# Nanobody variants against a phosphate ABC transporter ATP-binding protein

The starting design is a 118-residue nanobody that sits across strands and a neighbouring helix of its target, a phosphate ABC transporter ATP-binding protein from Actinomycetota. Every structure and binding outcome here is computed rather than measured.

Target: MAHPSDRAGPRHADGPVFTFTGVGVRRAQRWTLRAVTAEVPGTGVTAVVGPSGAGKTTLLRLCNRLDVPDAGVVSFRGHDVAALDPLRLRRQVGMVFQRPTVFGGTVRDNLLVARPGAAEEDLVGALRGVAVGPELLDQPAGQLSGGEAQRVCLARTLITEPEVLLLDEPTSALDAGARMAFERLVAELVRRGLPALWVTHDLDQLHRVADHVLVVAAGQLLHAGPAAALSDQPDVLALLRSGTGDHEVRTDGATAREQGRKQP

Starting design: QVQLVESGGGLVQPGGSLRLSCAASGFTISESFMTWVRQAPGKGPEWIAVITPSGGTERTDSTKGRFTISRDNAKNTLYLQMTSLKPEDTALYYCAKRNFNRNGYSYRGPGTQVTVSS

Co-folded model of the target and the binder:
């Protein structure tokens, strides 16, 4: 029997939401990503894990064209993102950053930036969708707690009705209670058909939230597959748990332990 | 064409040492995650050690530090230094290139037999 996520609607469940084909990103003399080929399933949560500096955030930013590849192709639902309208793409591909960035004004003002014509019921519904009461609508956004600010940012992203959610370490600054509440909110969104690509360094979080995993190390795709099957990859797990081989560093020689990103 | 060829196996007495080699062609070993795996008769594959592009290493706890992975980038060759060998180390040892790509391949060599027996 196929994974339960295969029961998602035909238009979004028939193929990967993102495809990377031979993708490279180079900054100065170093490859932040090198020859990455991977697919992100059109359903469920795909976690992106790996050591700090491995290229995880860069991979995420390619999906909405905040970064542009120097080699290869990134496709959104079968279409090269380079050929898509970037403003439309960024509404279809919603992003939640590690640190919430609220705009000046009220919570209402923040939601209206994303959807200027939203009716009162739309604003209330967006907040309810992230477990925030409508009484917050008229609160100054600058007075929110960190957990409230993150939920408001999520509501602001969701009110545009995106087709996929990009999450860049969304809970790293939250306490354990707020983290678990955020994880539950995203799980419900995903259950309702909104696929997510979730960057995290936390293997316990991976086990709680992910259906599929991409392991990125040293700018390369080390492993991809169902999250439940990661336990069958002891070498990958050993590298993830220890952080060994997590950074490309410049070296003075071709074979030094600290390998520079300038490679022949 | 990616090829991996292991050598250095053989019959050794308990307590002995061996150094296995894995000659790589068709790719640059220092740009890949390389691993050693063994398979004893009637058992599934057991991961032994991995080396990263930056030269970091990890190894399985089950060999209790007796086996060390290394490489020589100039010779494009991977090594496994085995010491204090025991009969339970008897297995086919092979190296593998650890990369996932669109077709899902993980390349491995045919292996070299290590037999620890008196």
């Amino acid at each position: 029997m196929a994974h339960p996520s295969d029961r998602a609607g035909p238009r979004h469940a028939d193929g990967p939401v993102f495809t990377f084909t031979g993708v490279g990103v180079r900054r100065a003399q170093r490859w932040t990503l090198r020859a990455v080929t991977a697919e992100v399933p059109g359903t469920g949560v795909t976690a992106v894990v790996g050591p700090s500096g491995a290229g995880k955030t860069t991979l995420l930013r390619l999906c909405n064209r905040l970064d542009v590849p120097d080699a290869g192709v990134v496709s959104f639902r079968g279409h090269d993102v380079a050929a898509l309208d970037p403003l439309r793409l960024r509404r279809q591909v919603g992003m939640v950053f590690q640190r919430p960035t609220v705009f000046g004004g009220t919570v209402r003002d923040n939601l209206l930036v994303a959807r200027p014509g939203a009716a009162e019921e739309d604003l209330v519904g967006a907040l309810r969708g992230v477990a925030v009461g409508p009484e917050l609508l008229d609160q100054p956004a600058g007075q929110l707690s960190g957990g409230e600010a993150q939920r408001v940012c999520l509501a602001r992203t969701l009110i545009t009705e995106p087709e996929v959610l990009l999450l860049d370490e969304p809970t790293s600054a939250l306490d354990a209670g707020a983290r678990m509440a955020f994880e539950r909110l995203v799980a419900e969104l995903v259950r309702r058909g909104l696929p997510a690509l979730w960057v995290t360094h936390d293997l316990d979080q991976l086990h709680r939230v992910a259906d599929h995993v991409l392991v990125v190390a040293a700018g390369q795709l080390l492993h991809a597959g169902p999250a439940a099957a990661l336990s069958d990859q002891p070498d990958v797990l050993a590298l993830l748990r220890s952080g060994t081989g997590d950074h490309e560093v410049r070296t003075d020689g071709a074979t030094a332990r600290e390998q520079g990103r300038k490679q022949p | 064409q990616v090829q991996l060829v292991e050598s250095g196996g053989g019959l050794v007495q308990p307590g002995g040492s061996l150094r296995l080699s894995c000659a790589a062609s068709g790719f640059t070993i220092s740009e890949s995650f390389m691993t050693w795996v063994r398979q004893a008769p009637g058992k599934g594959p057991e991961w032994i050690a991995v080396i990263t592009p930056s030269g970091g290493t990890e190894r399985t706890d089950s060999t209790k530090g007796r086996f060390t992975i290394s490489r020589d980038n100039a010779k494009n060759t991977l090594y496994l230094q085995m010491t204090s060998l025991k009969p339970e180390d008897t297995a086919l040892y092979y190296c593998a290139k650890r990369n996932f790509n669109r077709n899902g391949y993980s390349y491995r060599g045919p292996g070299t037999q290590v037999t620890v027996s008196s």

Numbering is sequential along each chain, not by an antibody scheme. The binder's F33, W47 and V50 cover a largely nonpolar patch that includes target L222, P234 and L239. Binder R98 pairs with target D235, while binder F100 lies along the target strand from L221 to A224. Each variant is made from the best design so far, called the parent.

## R98T

Q: Is the R98T version predicted to be a better binder than the parent?

A: No, a far poorer one, so the parent stays. In CDR3, R98 rests against target L222, hydrogen-bonds to Q233 and forms a salt bridge with D235. With threonine, the binder cannot be placed reliably. A short, neutral side chain probably lacks both the reach and the charge this site needs.

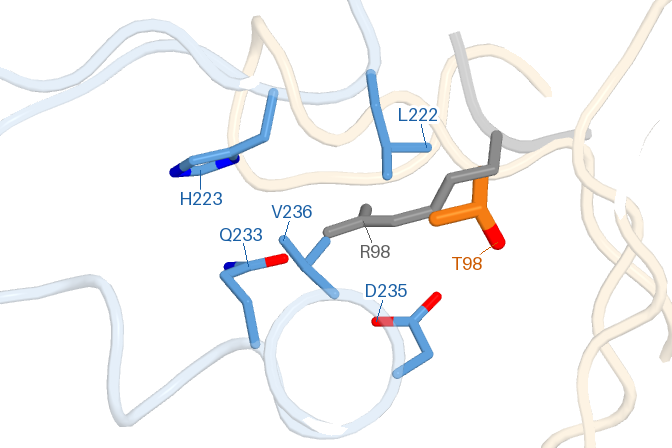
R98T laid onto the parent's pose, with the old side chain gray, the new one orange, and target residues including L222, Q233 and D235 blue. Only one of the repeated predictions is pictured each time, with dashes for its possible hydrogen bonds; some don't hold up in repeat predictions, and the text doesn't count them.

## E58A

Q: Is the binder expected to bind the target better with E58A?

A: Yes, better, and this becomes the parent. In CDR2, alanine gives up glutamate's hydrogen bonds to target S242 and T244 but still touches A238 and L239, nonpolar neighbours that may prefer a methyl group to a charge. The binder shifts: its N101 gains hydrogen bonds to the backbone of target A35 and T37, while its E31 loses one to target Q220.

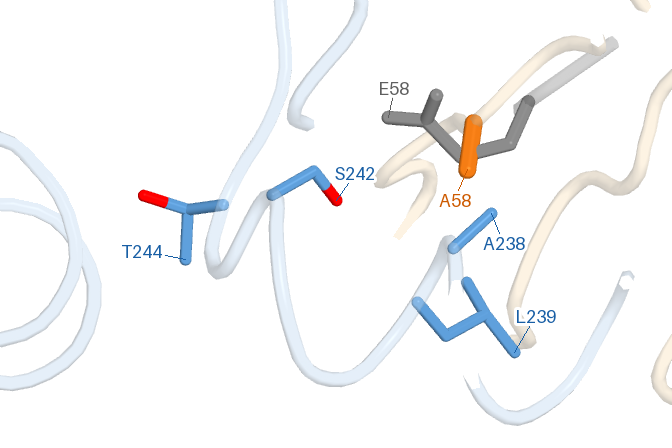
E58A beside target A238, L239, S242 and T244.

## F33L/T52W

Q: Does F33L/T52W make this a better binder in the prediction?

A: No, a far worse one, and the parent stays. F33 in CDR1 covers target A217, A218, L222 and L239, and T52 in CDR2 also meets L239. The variant has no dependable pose. Lost aromatic surface or crowding by tryptophan could be responsible, but this pair cannot separate them.

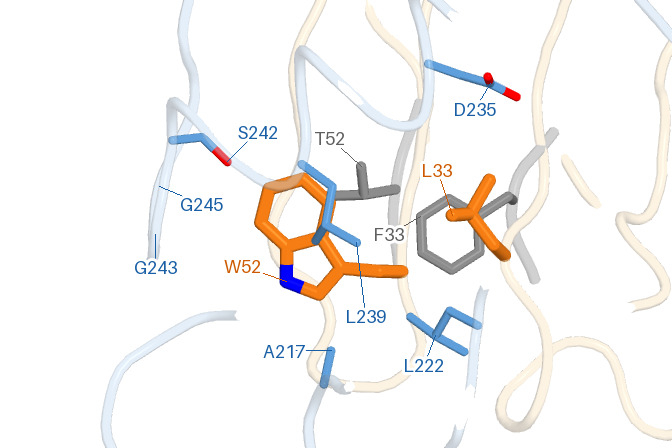
F33L/T52W with target residues including A217, L222 and L239.

## E31N/A58Q/R102P

Q: Is the E31N/A58Q/R102P version modelled as a better binder than the parent?

A: No, it is far poorer and is dropped. Binder E31 and R102 only graze the target in the parent, whereas A58 sits against target A238 and L239. Glutamine may fit badly there, but no convincing pose emerges, and no single substitution can be blamed.

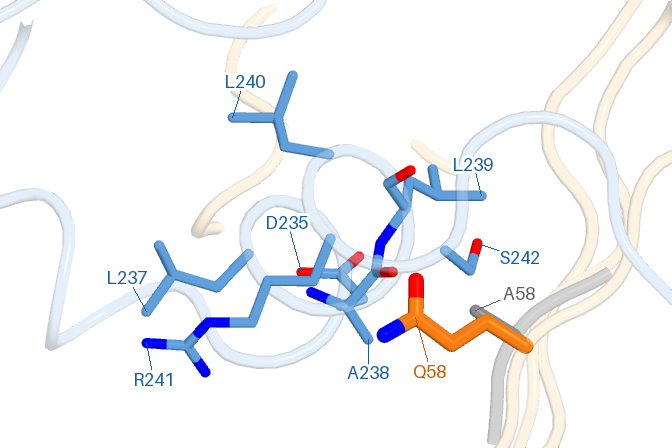
A58Q laid onto the parent's pose, near target A238, L239 and S242.

## S54D/G56L

Q: Does predicted binding improve with S54D/G56L?

A: Yes, it improves, and both substitutions carry forward. These CDR2 positions hardly reach the target in the parent. Now D54 meets target A218, and L56 lies against P51 and L239. The pose shifts, restoring binder E31's backbone hydrogen bond to target Q220. Added nonpolar contact from leucine is a plausible contributor, though neither substitution is tested alone.

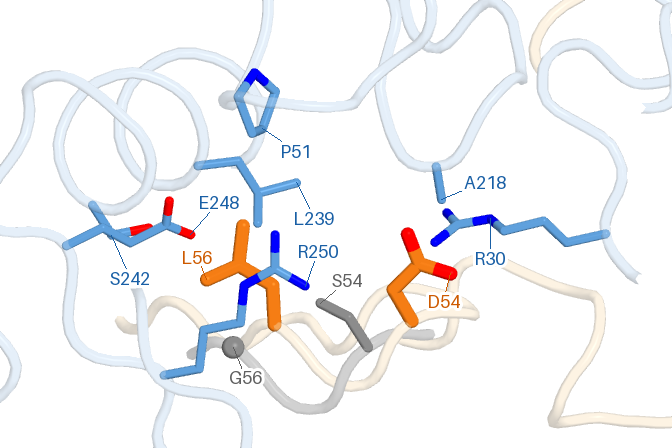
S54D/G56L with target residues including P51, A218 and L239.

## L56T/R98L/F100N

Q: Is L56T/R98L/F100N expected to make a better binder?

A: No, a far worse one, so the parent stays. The binder adopts a different pose. Its residue 56 trades target P51 and L239 for A218. Binder L98 touches target D235 but cannot form arginine's salt bridge or hydrogen bond, and N100 only brushes target L222. Losing arginine fits the R98T result, although the other substitutions may contribute.

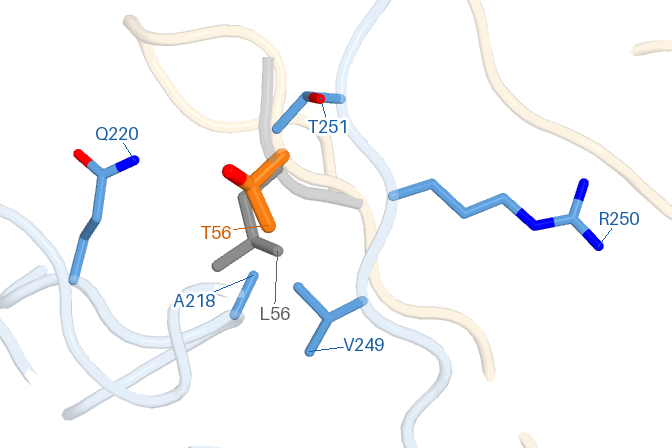
L56T with the parent laid onto the new pose, near target A218 and Q220.

## E31D

Q: Is the E31D version predicted to outperform the parent?

A: No, they are on par, and E31 stays. This CDR1 position keeps its backbone hydrogen bond to target Q220, and aspartate adds a salt bridge with target R34. In the shifted pose, binder Y105 also bonds to target D235. These polar contacts may do little more than repay the cost of displacing water.

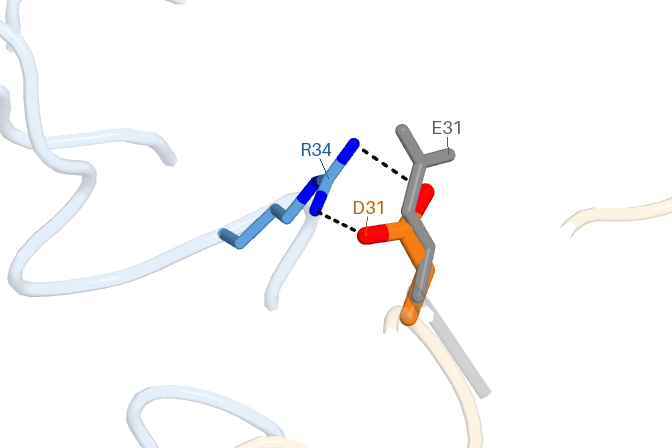
E31D beside target R34.

## F33L/T52E/P53I

Q: Does the binder bind better in the model with F33L/T52E/P53I?

A: No, worse, and the parent stays. Binder residue 33 keeps target L222 but exchanges A217 and Q220 for L239. Binder E52 and I53 retain their predecessors' partners, target L239 and A218 respectively, while the shifted pose loses the backbone bond to target Q220. Removing the aromatic ring or putting a charge beside leucine could each be costly.

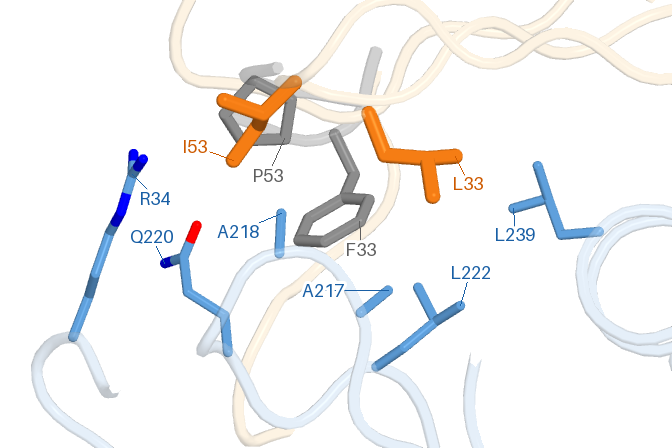
F33L and P53I with target residues including A218, L222 and L239.

## D54M

Q: Does D54M make a better predicted binder?

A: No, a worse one, so D54 stays. Aspartate rests against target A218, whereas methionine only skims A218 and R30. As the binder moves, its L56 loses target P51 and its E31 loses the bond to Q220, although its N101 gains hydrogen bonds. The compact aspartate may help seat CDR2.

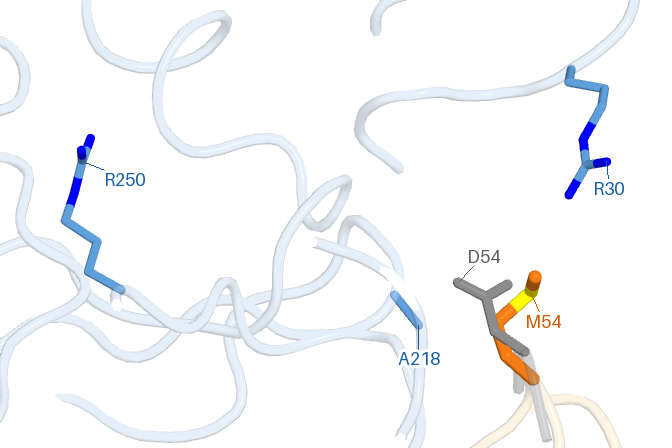
D54M near target R30, A218 and R250.

## E31I/Y105R

Q: Is the E31I/Y105R version computed to be a better binder than the parent?

A: No, they are level, and the parent stays. Isoleucine preserves the hydrogen bond to target Q220, which uses the binder's backbone. In CDR3, Y105 scarcely reaches target D235, and arginine finds no lasting partner. Neither side chain appears to carry much of the interface.

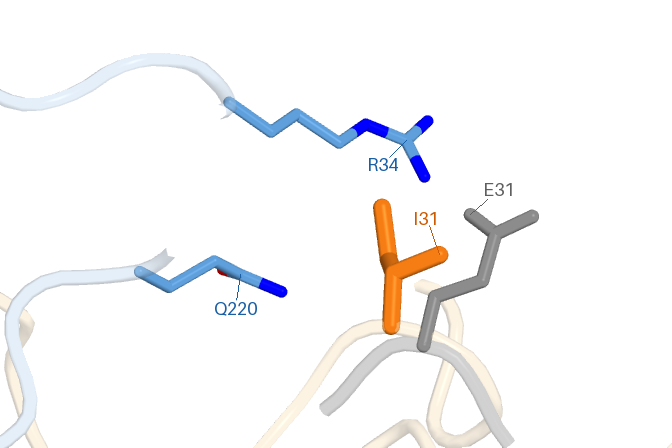
E31I beside target R34 and Q220.

## M34L/F100T/S106G

Q: Is binding expected to improve with M34L/F100T/S106G?

A: Yes, and this variant becomes the parent. Binder F100 lies against target L221 and L222, while the smaller threonine meets Q220. The pose shifts, letting binder N101 hydrogen-bond to the backbone of target A35 and T37, and the backbone of binder T57 to target S242. Binder positions 34 and 106 have no stable target contact before or after. Less bulk at 100 may let CDR3 settle, but indirect effects of the other substitutions remain possible.

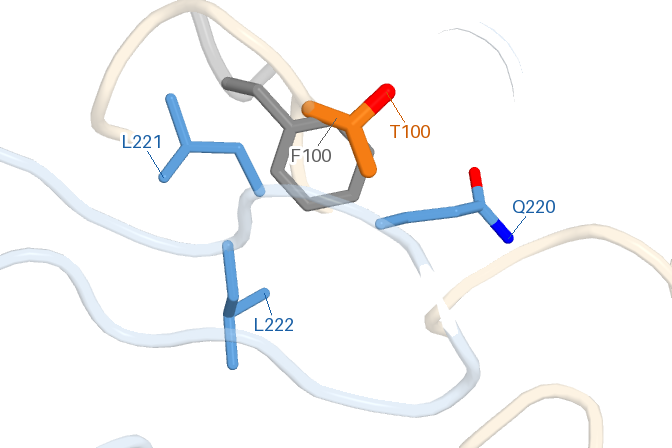
F100T beside target Q220, L221 and L222.

## F33W/P53A

Q: Does F33W/P53A make a better binder in the model?

A: No, a worse one, and it is dropped. Tryptophan leaves target Q220 but reaches V236 and L239 and hydrogen-bonds to D235. Alanine keeps little of proline's contact with target A218. The binder shifts, separating its V50 from target L239 and its T57 from S242. The larger ring's gains may come at its neighbours' expense, or the loss of proline may matter more.

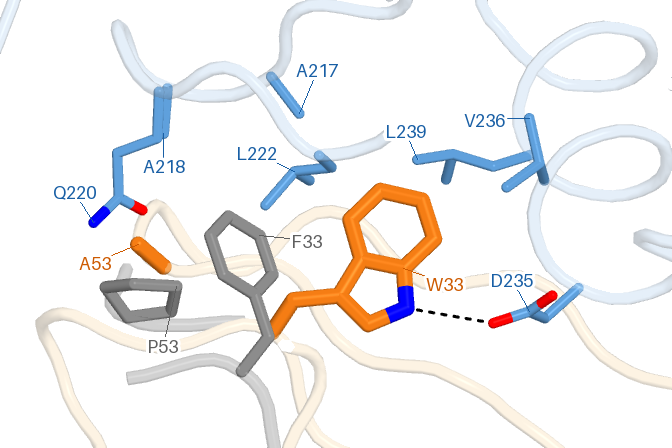
F33W/P53A with target residues including A218, L222, D235 and L239.

## T52W

Q: Is the T52W version a better predicted binder than the parent?

A: No, a far poorer one, so T52 stays. Threonine fits against target L239, whereas tryptophan leaves the binder without a reliable placement, probably because the ring has no room. This substitution alone could therefore account for the F33L/T52W result.

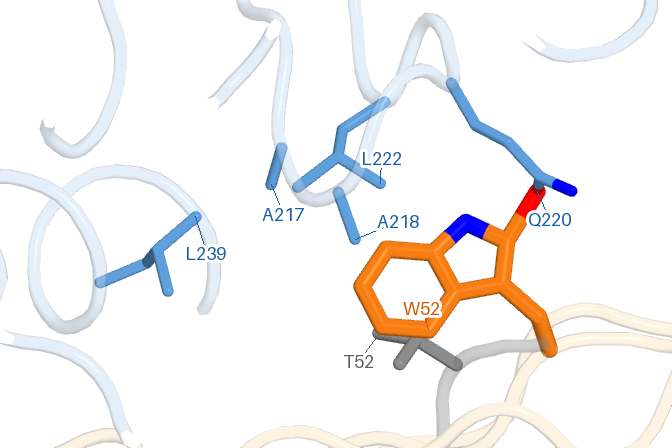
T52W with target residues including A218, L222 and L239.

## E31W

Q: Is the binder predicted to bind better with E31W?

A: No, about the same, and E31 stays. In the current parent, glutamate forms a salt bridge with target R34. Tryptophan gives that up but still lies against R34 and keeps the backbone bond to target Q220. As with E31D, the salt bridge seems to matter little.

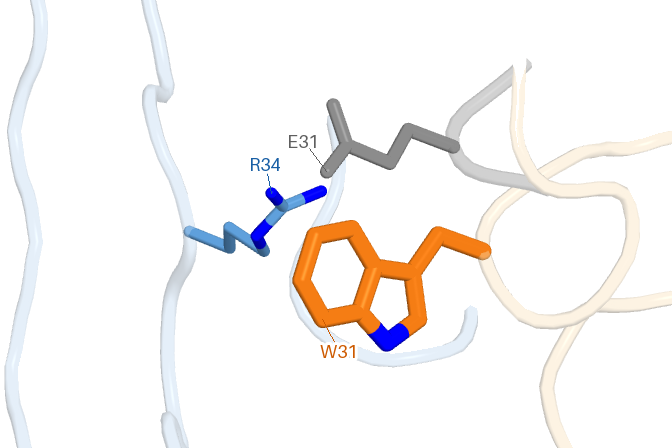
E31W beside target R34.

## G55D/Y105N

Q: Does G55D/Y105N make this a better binder by prediction?

A: No, it is much the same, and the parent stays. Neither glycine nor aspartate at binder position 55 holds a target contact. Asparagine loses the hydrogen bond that Y105 makes to target D235 in this parent, while binder L56 gains contact with target G243. The tyrosine's bond appears dispensable, unless the other change offsets its loss.

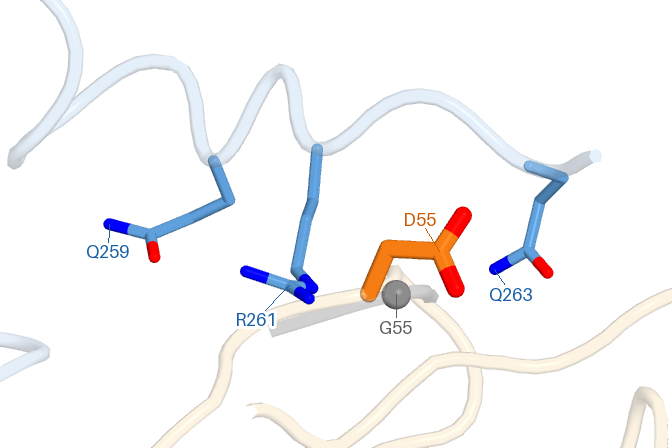
G55D with target Q259, R261 and Q263.

## L56Y/N101D

Q: Is the L56Y/N101D version expected to be a better binder than the parent?

A: No, a poorer one, so the parent stays. Tyrosine swaps leucine's partners, target P51 and L239, for T244 and H247. Binder N101 hydrogen-bonds to the backbone of target A35, T37 and L221, but aspartate keeps no steady contact. Its side chain cannot donate hydrogen bonds as asparagine's does, which may loosen CDR3, although either substitution could explain the decline.

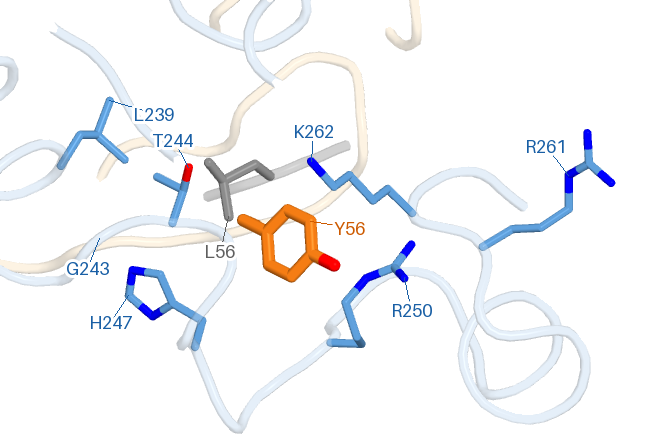
L56Y with target residues including L239, T244 and H247.

## The final design

The best design is the M34L/F100T/S106G variant, which also inherits E58A and S54D/G56L. It is predicted to bind far better than the start, with a confidently modelled interface.

Final design: QVQLVESGGGLVQPGGSLRLSCAASGFTISESFLTWVRQAPGKGPEWIAVITPDGLTARTDSTKGRFTISRDNAKNTLYLQMTSLKPEDTALYYCAKRNTNRNGYGYRGPGTQVTVSS

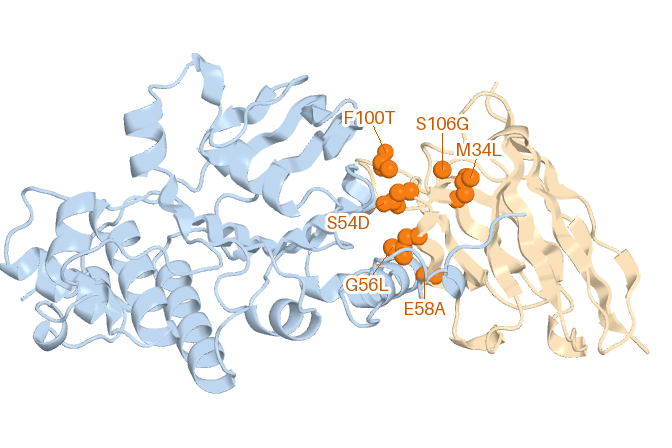
The whole final complex, with the target pale blue, the binder pale orange and side chains that differ from the start as orange spheres.

## What this target wants

The predictions favor a close, mostly nonpolar fit around target L222 and L239, together with arginine at binder position 98 to pair with target D235. Single substitutions support that arginine, a compact threonine at 52, aspartate over methionine at 54 and alanine over glutamate at 58.

Combined substitutions suggest, less firmly, keeping the binder's aromatic F33, P53, aliphatic L56, small T100 and an N101 amide that can bond to the target's strand backbone. Binder W47 and V50 cover the target helix and N103 bonds to target H223, but all are untested. Binder position 31 bonds through its backbone and accepts varied side chains, and 55 and 105 also appear tolerant.

The predictions argue most strongly against removing the binder's R98 or putting a bulky ring at 52. They favor side chains that let CDR2 and CDR3 sit well together over those that merely add a local contact.